# Antibody side chains at the surface of a FeoA-like domain

The target was the ferrous iron transporter FeoA-like domain-containing protein from Bacillales.

Target sequence: MASTSCSLLRLQPGSTGSIHRIEGMNPILRRRLADLGVSEGVMIRLKGKGPFLGPITLECNGQLFAIRRKEASMIEVNVS

Starting antibody Fv, each chain numbered sequentially: VH: EVQLVQSGAEVKKPGASVKVSCKASGYTSSLSLVYWVRQAPGQGLEWIGEILVSSSDTNFNEKFKSRATLTVDTSTSTAYLELSSLRSEDTAVYYCARTGKNLYWGQGTLVTVSS VL: DIQMTQSPSSLSASVGDRVTITCKASQNIYNYLAWFQQKPGKAPKGLIYSASKLASGVPSRFSGSGSGTDFTLTISSLQPEDFATYYCQQDYKGEWTFGQGTKVEIK

Folding the sequences together gives this model.
């Protein structure tokens, strides 16, 4: 069977996934994401990828926010 | 629909610092990224770094990390690049770019480093 | 370090010609590839992002293709205003790398 997990960077806009793992992120950034409700096991929706490699727009727990592609690369998700 | 206007040309001596401004007019968004790129005379494009307006979080090309500072003043919709310990090889046109519906570019700022 | 290699470094073509520029990444960058146009004395202008998506306001004669490591920018019918240098750029893991550029000259 093909793997159902991938980097957040590989999700298509509109896709939803559960956070499997967050690796390599410094504690301050990890805490900021946790304050937004972003943690392992939580459902997250990719709302959009800005043109010209712009920010990744996410929705989690009804909140809309943006992260850089660097942070997105540190988040692995299980896709459905 | 976003216009970016950069500060004027600068002439600096080796060892000095320069601060280039990039003012956005019309639209401002905390979800924007601001990028900084430079181009030495006759050369290609070189990425310096980026700043996320909402958090002031930055990411740098390792080459510049020890000498570059990126900031944003949201009250004036102005982003800044400061580059310290200037050398002659820092002579270049410095561009800012800002995300929105498109990628909007400033007009460029020539920084010349010579003794 | 992800390196981007463009070819050719320069080319000459006539109005109406189909022009193809290639860009090769040193590792898989999926579709995290953009194309920029820069005219002398001007800031760069975005043409294509996500390998194949046409930016707003860019003529449909421009198209991008490819994924993984091999990418192509095509101008289907070269126009006089297309004289410029073209750059590919990747941002797969948050660090930008530009190709060295391709200068397109119109006879």
């Amino acid at each position: 069977m093909a793997s159902t997990s991938c980097s957040l960077l590989r999700l298509q806009p509109g896709s939803t996934g559960s956070i499997h793992r967050i690796e390599g992120m410094n504690p301050i950034l990890r805490r900021r994401l946790a304050d937004l409700g972003v943690s392992e096991g939580v459902m997250i929706r990719l709302k959009g990828k800005g043109p010209f490699l712009g920010p990744i727009t996410l929705e989690c727990n009804g909140q809309l926010f943006a992260i850089r592609r660097k942070e997105a690369s540190m988040i692995e998700v299980n896709v459905s | 629909e976003v216009q970016l206007v950069q500060s004027g040309a600068e002439v600096k001596k080796p060892g000095a610092s320069v601060k280039v401004s990039c003012k956005a007019s019309g639209y401002t968004s905390s979800l924007s990224l601001v990028y900084w790129v430079r181009q030495a005379p006759g050369q290609g494009l070189e990425w310096i770094g980026e700043i996320l307006v909402s958090s002031s979080d930055t990411n740098f090309n390792e080459k510049f990390k020890s000498r570059a500072t990126l900031t944003v003043d949201t009250s004036t919709s102005t982003a800044y690049l400061e580059l310290s310990s200037l050398r002659s090889e820092d002579t270049a046109v410095y561009y800012c770019a800002r995300t929105g519906k498109n990628l909007y570019w400033g007009q460029g700022t020539l920084v010349t480093v010579s003794s | 370090d992800i390196q981007m290699t463009q070819s050719p470094s320069s080319l000459s073509a006539s109005v109406g010609d189909r022009v193809t520029i290639t860009c090769k990444a040193s590792q898989n960058i999926y579709n995290y590839l953009a194309w920029f146009q820069q005219k002398p004395g001007k800031a760069p202008k975005g043409l294509i992002y996500s390998a194949s998506k046409l930016a707003s306001g860019v003529p449909s004669r421009f198209s991008g293709s490819g994924s993984g490591t091999d990418f192509t920018l095509t101008i289907s019918s070269l126009q006089p205003e297309d004289f410029a240098t073209y750059y590919c750029q990747q941002d797969y893991k948050g660090e930008w790398t530009f190709g060295q550029g391709t200068k397109v000259e119109i006879k």

All structures and binding outcomes here came from computational prediction, and none was measured experimentally.

## The light chain near target Leu53 and Arg10

The first trial changed light-chain Ala34, which lay against target Phe52, to Asn. Predicted binding held level, and the starting antibody remained the working design. Asn reached target Leu53 as well as Phe52, but the extra contact brought no evident benefit.

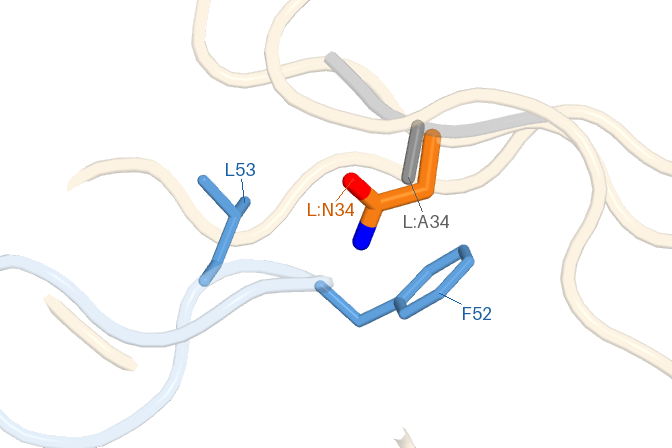
Light-chain Ala34 to Asn beside target Phe52 and Leu53, with the old side chain gray, the new one orange and target residues blue. Here and below, any dashes link polar atoms that lie close in one sampled model; a bond that most other predictions lack is treated as absent in the text.

Next came light-chain Tyr32 to Asp and Trp96 to Ala. Tyr32 had packed against target Leu9 and hydrogen-bonded to its backbone and to Lys49, while Trp96 had no steady target contact. The pair gave a predicted gain and became the working design. Asp32 formed a salt bridge with target Arg10, Ala96 met Leu53, and light-chain Asp91 gained a hydrogen bond to the Leu53 backbone. Charge pairing, more room for Leu53, or both may have helped.

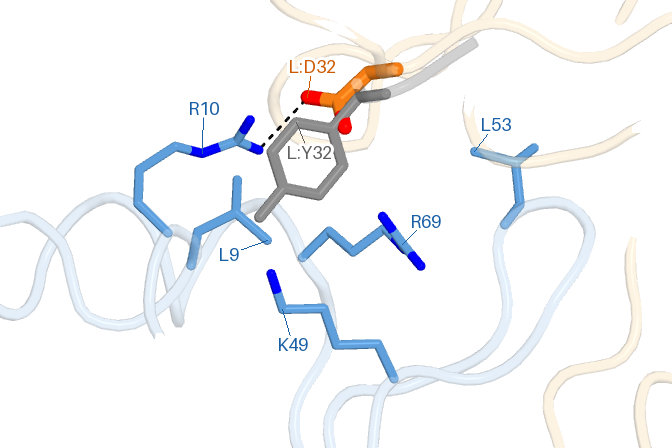
Light-chain Tyr32 to Asp near target Leu9, Arg10 and Lys49.

Three light-chain changes followed: Asp32 to Leu, Asp91 to Gln and Gly94 to Met. The aspartates had held target Arg10 and Leu53, and Gly94 had grazed Arg69 and Lys70. The result was far inferior by the score and was discarded. Gln91 packed against target Phe52 and Leu53, and Met94 against Lys70, but the salt bridge and backbone hydrogen bond disappeared. Removing acids from beside a basic surface was a plausible cause.

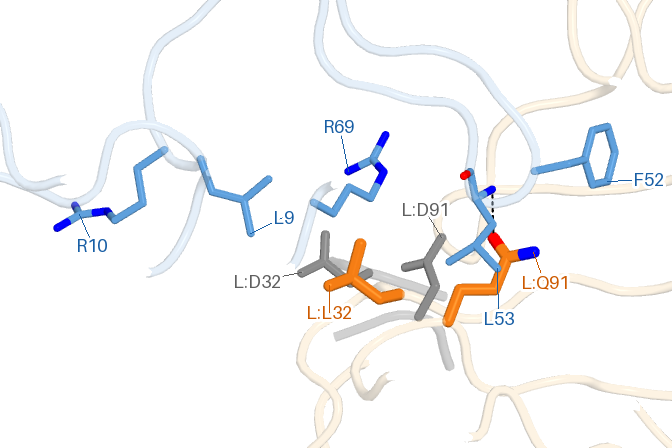
Light-chain Asp91 to Gln and Asp32 to Leu near target Arg10, Phe52, Leu53 and Arg69.

## CDR-H2 near target Arg32 and Arg68

One trial combined heavy-chain Glu50 to Trp, Leu52 to Phe and Asp57 to Trp. Glu50 had skimmed target Leu53 and Arg68, Leu52 had packed against Pro55 and Ala66 through Arg68, and Asp57 had touched Leu29 and paired with Arg32. A large predicted loss ruled the set out. All three rings found contacts, but the Arg32 salt bridge vanished and Phe52 of the heavy chain missed target Ile67 and Arg68. Bulk apparently could not replace charge and fit.

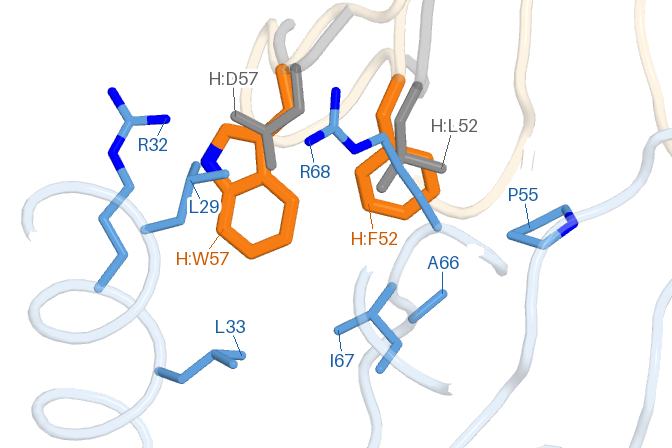
Heavy-chain Asp57 to Trp and Leu52 to Phe near target Leu29, Arg32 and Ala66 through Arg68.

Heavy-chain Leu52 to Val and Asp57 to Tyr altered the same packing and salt bridge. This design was also far inferior by the score. Val retained only target Arg68, while Tyr spread across Asn26, Leu29, Arg68 and Glu71 without pairing with Arg32. Both trials had replaced Leu52 and Asp57 together, so their separate costs remained unknown.

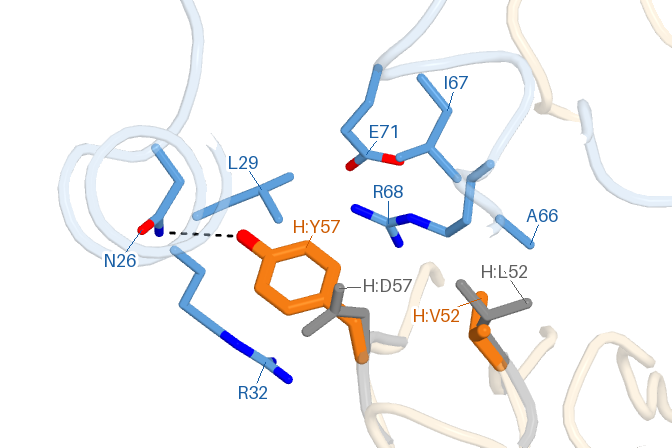
Heavy-chain Asp57 to Tyr and Leu52 to Val near target Asn26, Leu29, Arg32, Arg68 and Glu71.

## Around the target's Pro51 to Pro55 segment

Heavy-chain Leu33, resting on target Pro55, was changed to Ile. The score was essentially unmoved, and Leu stayed. Ile covered the same proline, suggesting that the exact branching mattered little.

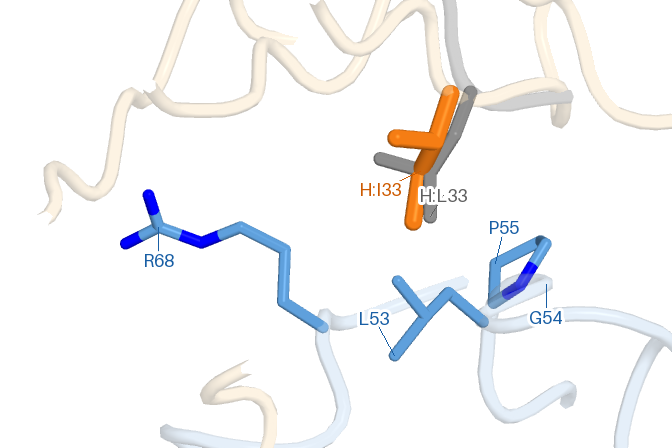
Heavy-chain Leu33 to Ile beside target Pro55.

Heavy-chain Leu33 to Ser was then joined with heavy-chain Tyr35 to Arg and light-chain Asp91 to Tyr. Leu33 had touched target Pro55, the other two had touched Leu53, and Asp91 had also bonded to its backbone. The combination was dropped after a predicted loss. Arg35 hydrogen-bonded to the backbone of target Phe52 and Leu53, but Tyr91 made no such bond and light-chain Ala96 lost Leu53. Crowding, or a positive charge beside this hydrophobic loop, may have been responsible.

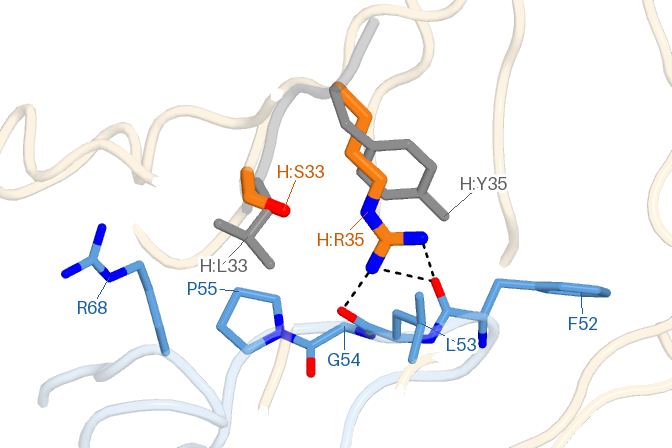
Heavy-chain Tyr35 to Arg and Leu33 to Ser near target Phe52, Leu53 and Pro55.

Another trial paired heavy-chain Ser32 to Tyr, where there had been no lasting contact, with light-chain Asp91 to Ser, at the bond to target Leu53. It scored about even and was not retained. The new Tyr reached target Pro55, while Ser91 touched Leu53 without the hydrogen bond and heavy-chain Leu31 lost Phe65 and Ala66. Either the effects cancelled or that bond was dispensable.

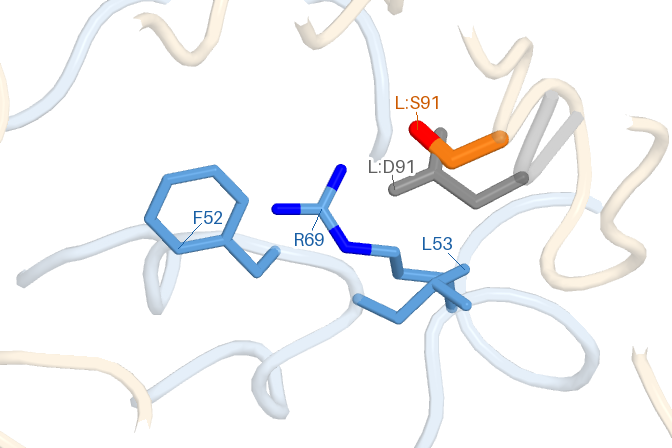
Light-chain Asp91 to Ser near target Phe52, Leu53 and Arg69.

Heavy-chain Thr58 to Glu came with light-chain Tyr49 to Lys. The Thr58 backbone had hydrogen-bonded to target Arg68, and Tyr49, a framework residue, had covered Pro51 and Phe52. The variant was inferior by the score and was set aside. Glu58 only brushed Arg68, and Lys49 kept Phe52 but lost Pro51. A flexible, charged chain was probably a poorer partner for those rings, though either change could have contributed.

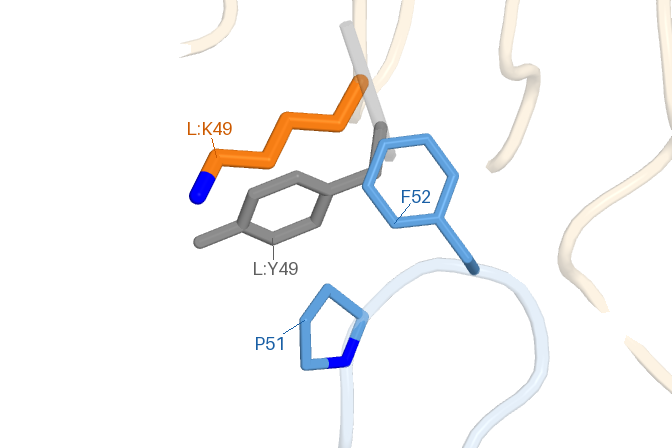
Light-chain Tyr49 to Lys beside target Pro51 and Phe52.

In CDR-H3, heavy-chain Gly100 to Tyr altered a residue that had scarcely touched target Pro51. This single change produced a predicted gain and entered the working design. Tyr made only glancing contact with target Gly50, Pro51, Pro55 and Thr57, but heavy-chain Thr99 gained a hydrogen bond to the Pro51 backbone. Replacing a flexible glycine may have steadied the loop.

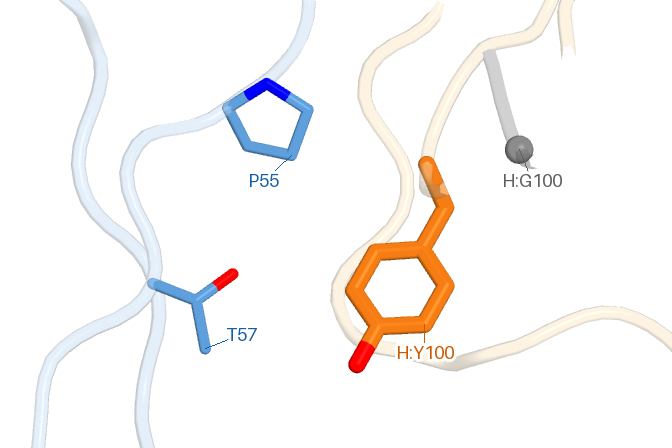
Heavy-chain Gly100 to Tyr near target Pro55 and Thr57.

## Charged contacts and their neighbors

Heavy-chain Asp57 to Glu lengthened the acid that had met target Leu29 and Arg32. Predicted binding was comparable, so Asp remained. Glu bridged to both Arg32 and Arg68 but left Leu29. Here the charge seemed to matter more than the length.

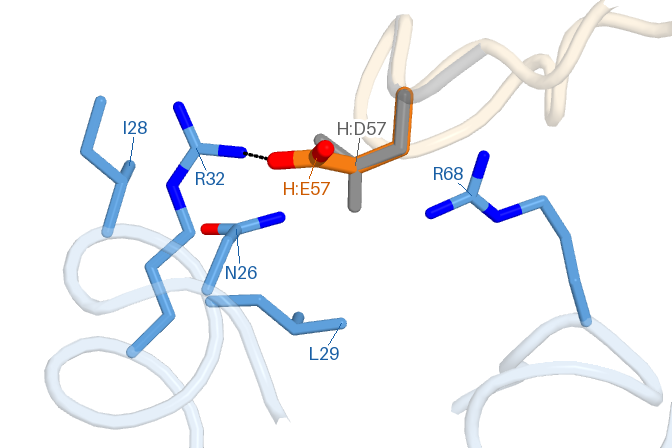
Heavy-chain Asp57 to Glu near target Leu29, Arg32 and Arg68.

Heavy-chain Leu33 to Val and Asn102 to Lys were tried together, at a contact with target Pro55 and a faint one with Pro51. The score showed no clear difference, and neither was kept. Both contacts persisted, consistent with tolerant positions. Light-chain Asp32 also gained a salt bridge to target Arg69, without apparent reward.

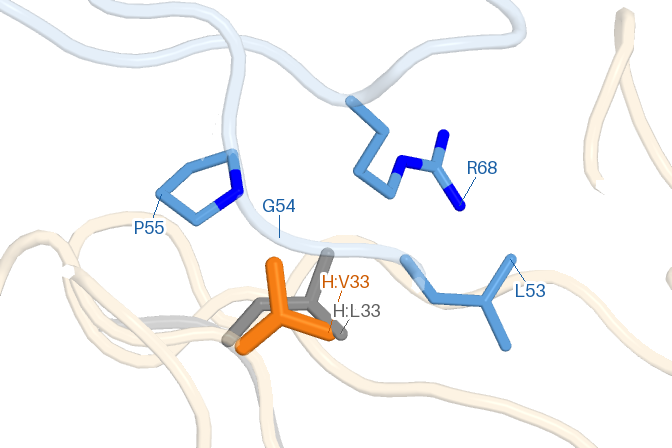
Heavy-chain Leu33 to Val beside target Pro55.

Heavy-chain Ser54 to Thr accompanied light-chain Asp32 to Ile. Ser54 had grazed target Ala66, and Asp32 had paired with Arg10. A predicted loss left the working design unchanged. Thr54 had no stable contact, and Ile32 packed against target Leu9 with no salt bridge. As with Leu at this position, losing the charge was the likelier explanation, though neither change had been tested alone.

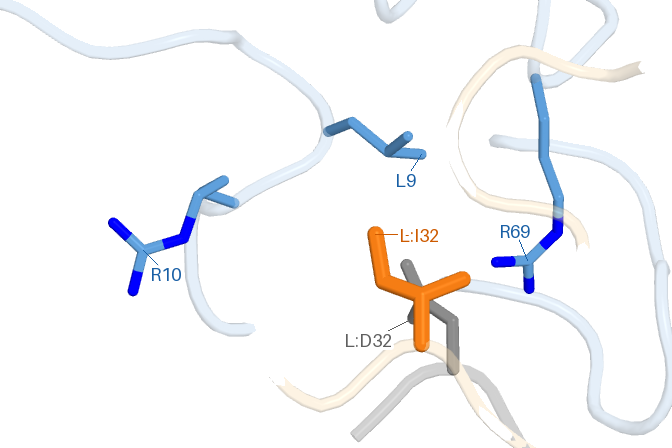
Light-chain Asp32 to Ile near target Leu9, Arg10 and Arg69.

The next pair was heavy-chain Glu50 to Leu and light-chain Asn31 to Trp. Glu50 had lightly touched target Leu53 and Arg68, and Asn31 had skimmed Arg10. Neither superior nor inferior by the score, the pair was not adopted. Leu50 packed against Arg68, and Trp31 stayed peripheral. Glu50 had formed no salt bridge, which may explain why this acid could be spared.

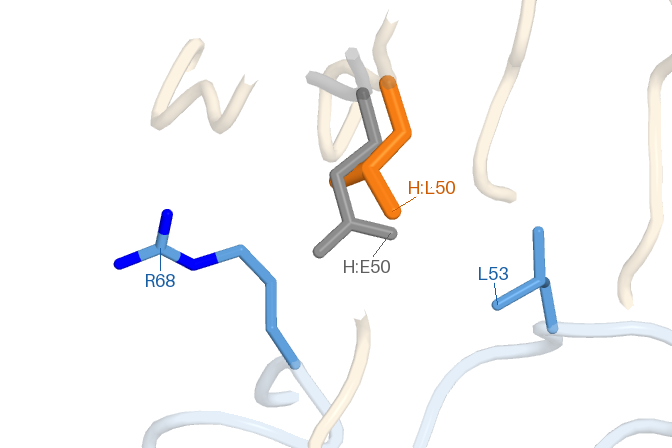
Heavy-chain Glu50 to Leu near target Leu53 and Arg68.

## CDR-H1, CDR-H2 and CDR-L1 along the target's strands and helices

Heavy-chain Leu31 to Phe and Ser55 to Thr were combined with light-chain Ala34 to Asn. Leu31 had lain along target Leu64, Phe65 and Ala66, Ser55 had brushed Arg32, and Ala34 had touched Phe52. The trio was superior by the score and became the working design. Phe31 extended its coverage to target Thr57, Thr55 packed against Arg32, and Asn34 kept Phe52. Light-chain Asp91 added a backbone hydrogen bond to target Arg69. Since Asn34 alone had been neutral earlier, fuller heavy-chain packing was the likelier source, though this trial could not separate the changes.

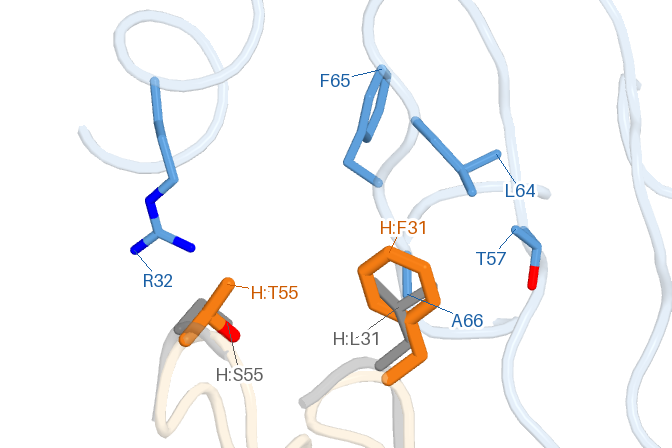
Heavy-chain Leu31 to Phe and Ser55 to Thr near target Arg32, Thr57 and Leu64 through Ala66.

Light-chain Tyr30, which lay against target Arg10, was changed to Phe. The prediction was a tie, and Tyr stayed. Phe packed the same way, suggesting that the hydroxyl added little.

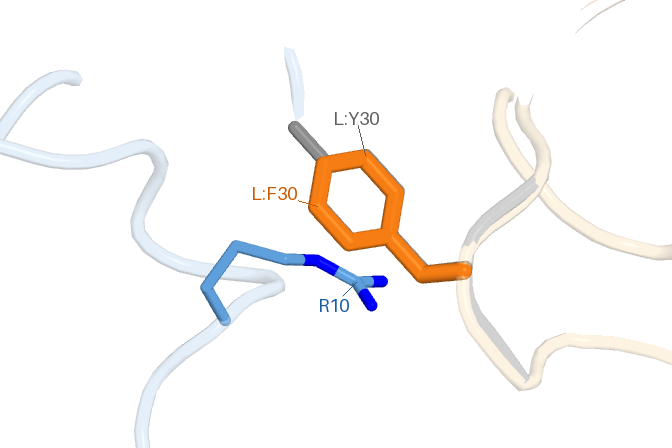
Light-chain Tyr30 to Phe beside target Arg10.

## What the target favored

The best design carried heavy-chain Phe31, Thr55 and Tyr100 with light-chain Asp32, Asn34 and Ala96. It showed a large predicted gain over the start, with a confidently modelled interface.

Final sequence: VH: EVQLVQSGAEVKKPGASVKVSCKASGYTSSFSLVYWVRQAPGQGLEWIGEILVSTSDTNFNEKFKSRATLTVDTSTSTAYLELSSLRSEDTAVYYCARTYKNLYWGQGTLVTVSS VL: DIQMTQSPSSLSASVGDRVTITCKASQNIYNDLNWFQQKPGKAPKGLIYSASKLASGVPSRFSGSGSGTDFTLTISSLQPEDFATYYCQQDYKGEATFGQGTKVEIK

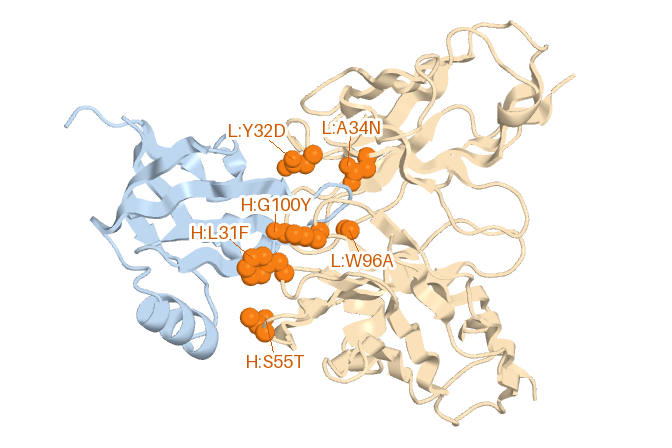
The final complex, with the target pale blue, the antibody pale orange and side chains that differ from the start as orange spheres.

The predictions favored enclosing the target's hydrophobic Pro51 to Leu53 loop. Light-chain Phe36 and Tyr49 and heavy-chain Leu103 surrounded Phe52, while heavy-chain Tyr35 and Trp47 and the small light-chain Ala96 met Leu53. Heavy-chain Tyr35 and Thr99 and light-chain Asp91 supplied hydrogen bonds to the loop's backbone. Nearby, heavy-chain position 100 preferred Tyr to Gly.

The target's strands suited nonpolar side chains: Phe at heavy-chain 31, Leu at heavy-chain 52, and Leu, Ile or Val at heavy-chain 33. Its arginines suited well-placed acids, with light-chain Asp32 facing Arg10, Asp or Glu at heavy-chain 57 facing Arg32, and light-chain Asp91 facing Arg69.

The predictions argued against sets of changes that traded the acids at light-chain 32 or heavy-chain 57 for hydrophobic or aromatic residues, or that put positive charges at heavy-chain 35 or light-chain 49. Added contacts alone did not reliably bring a predicted gain.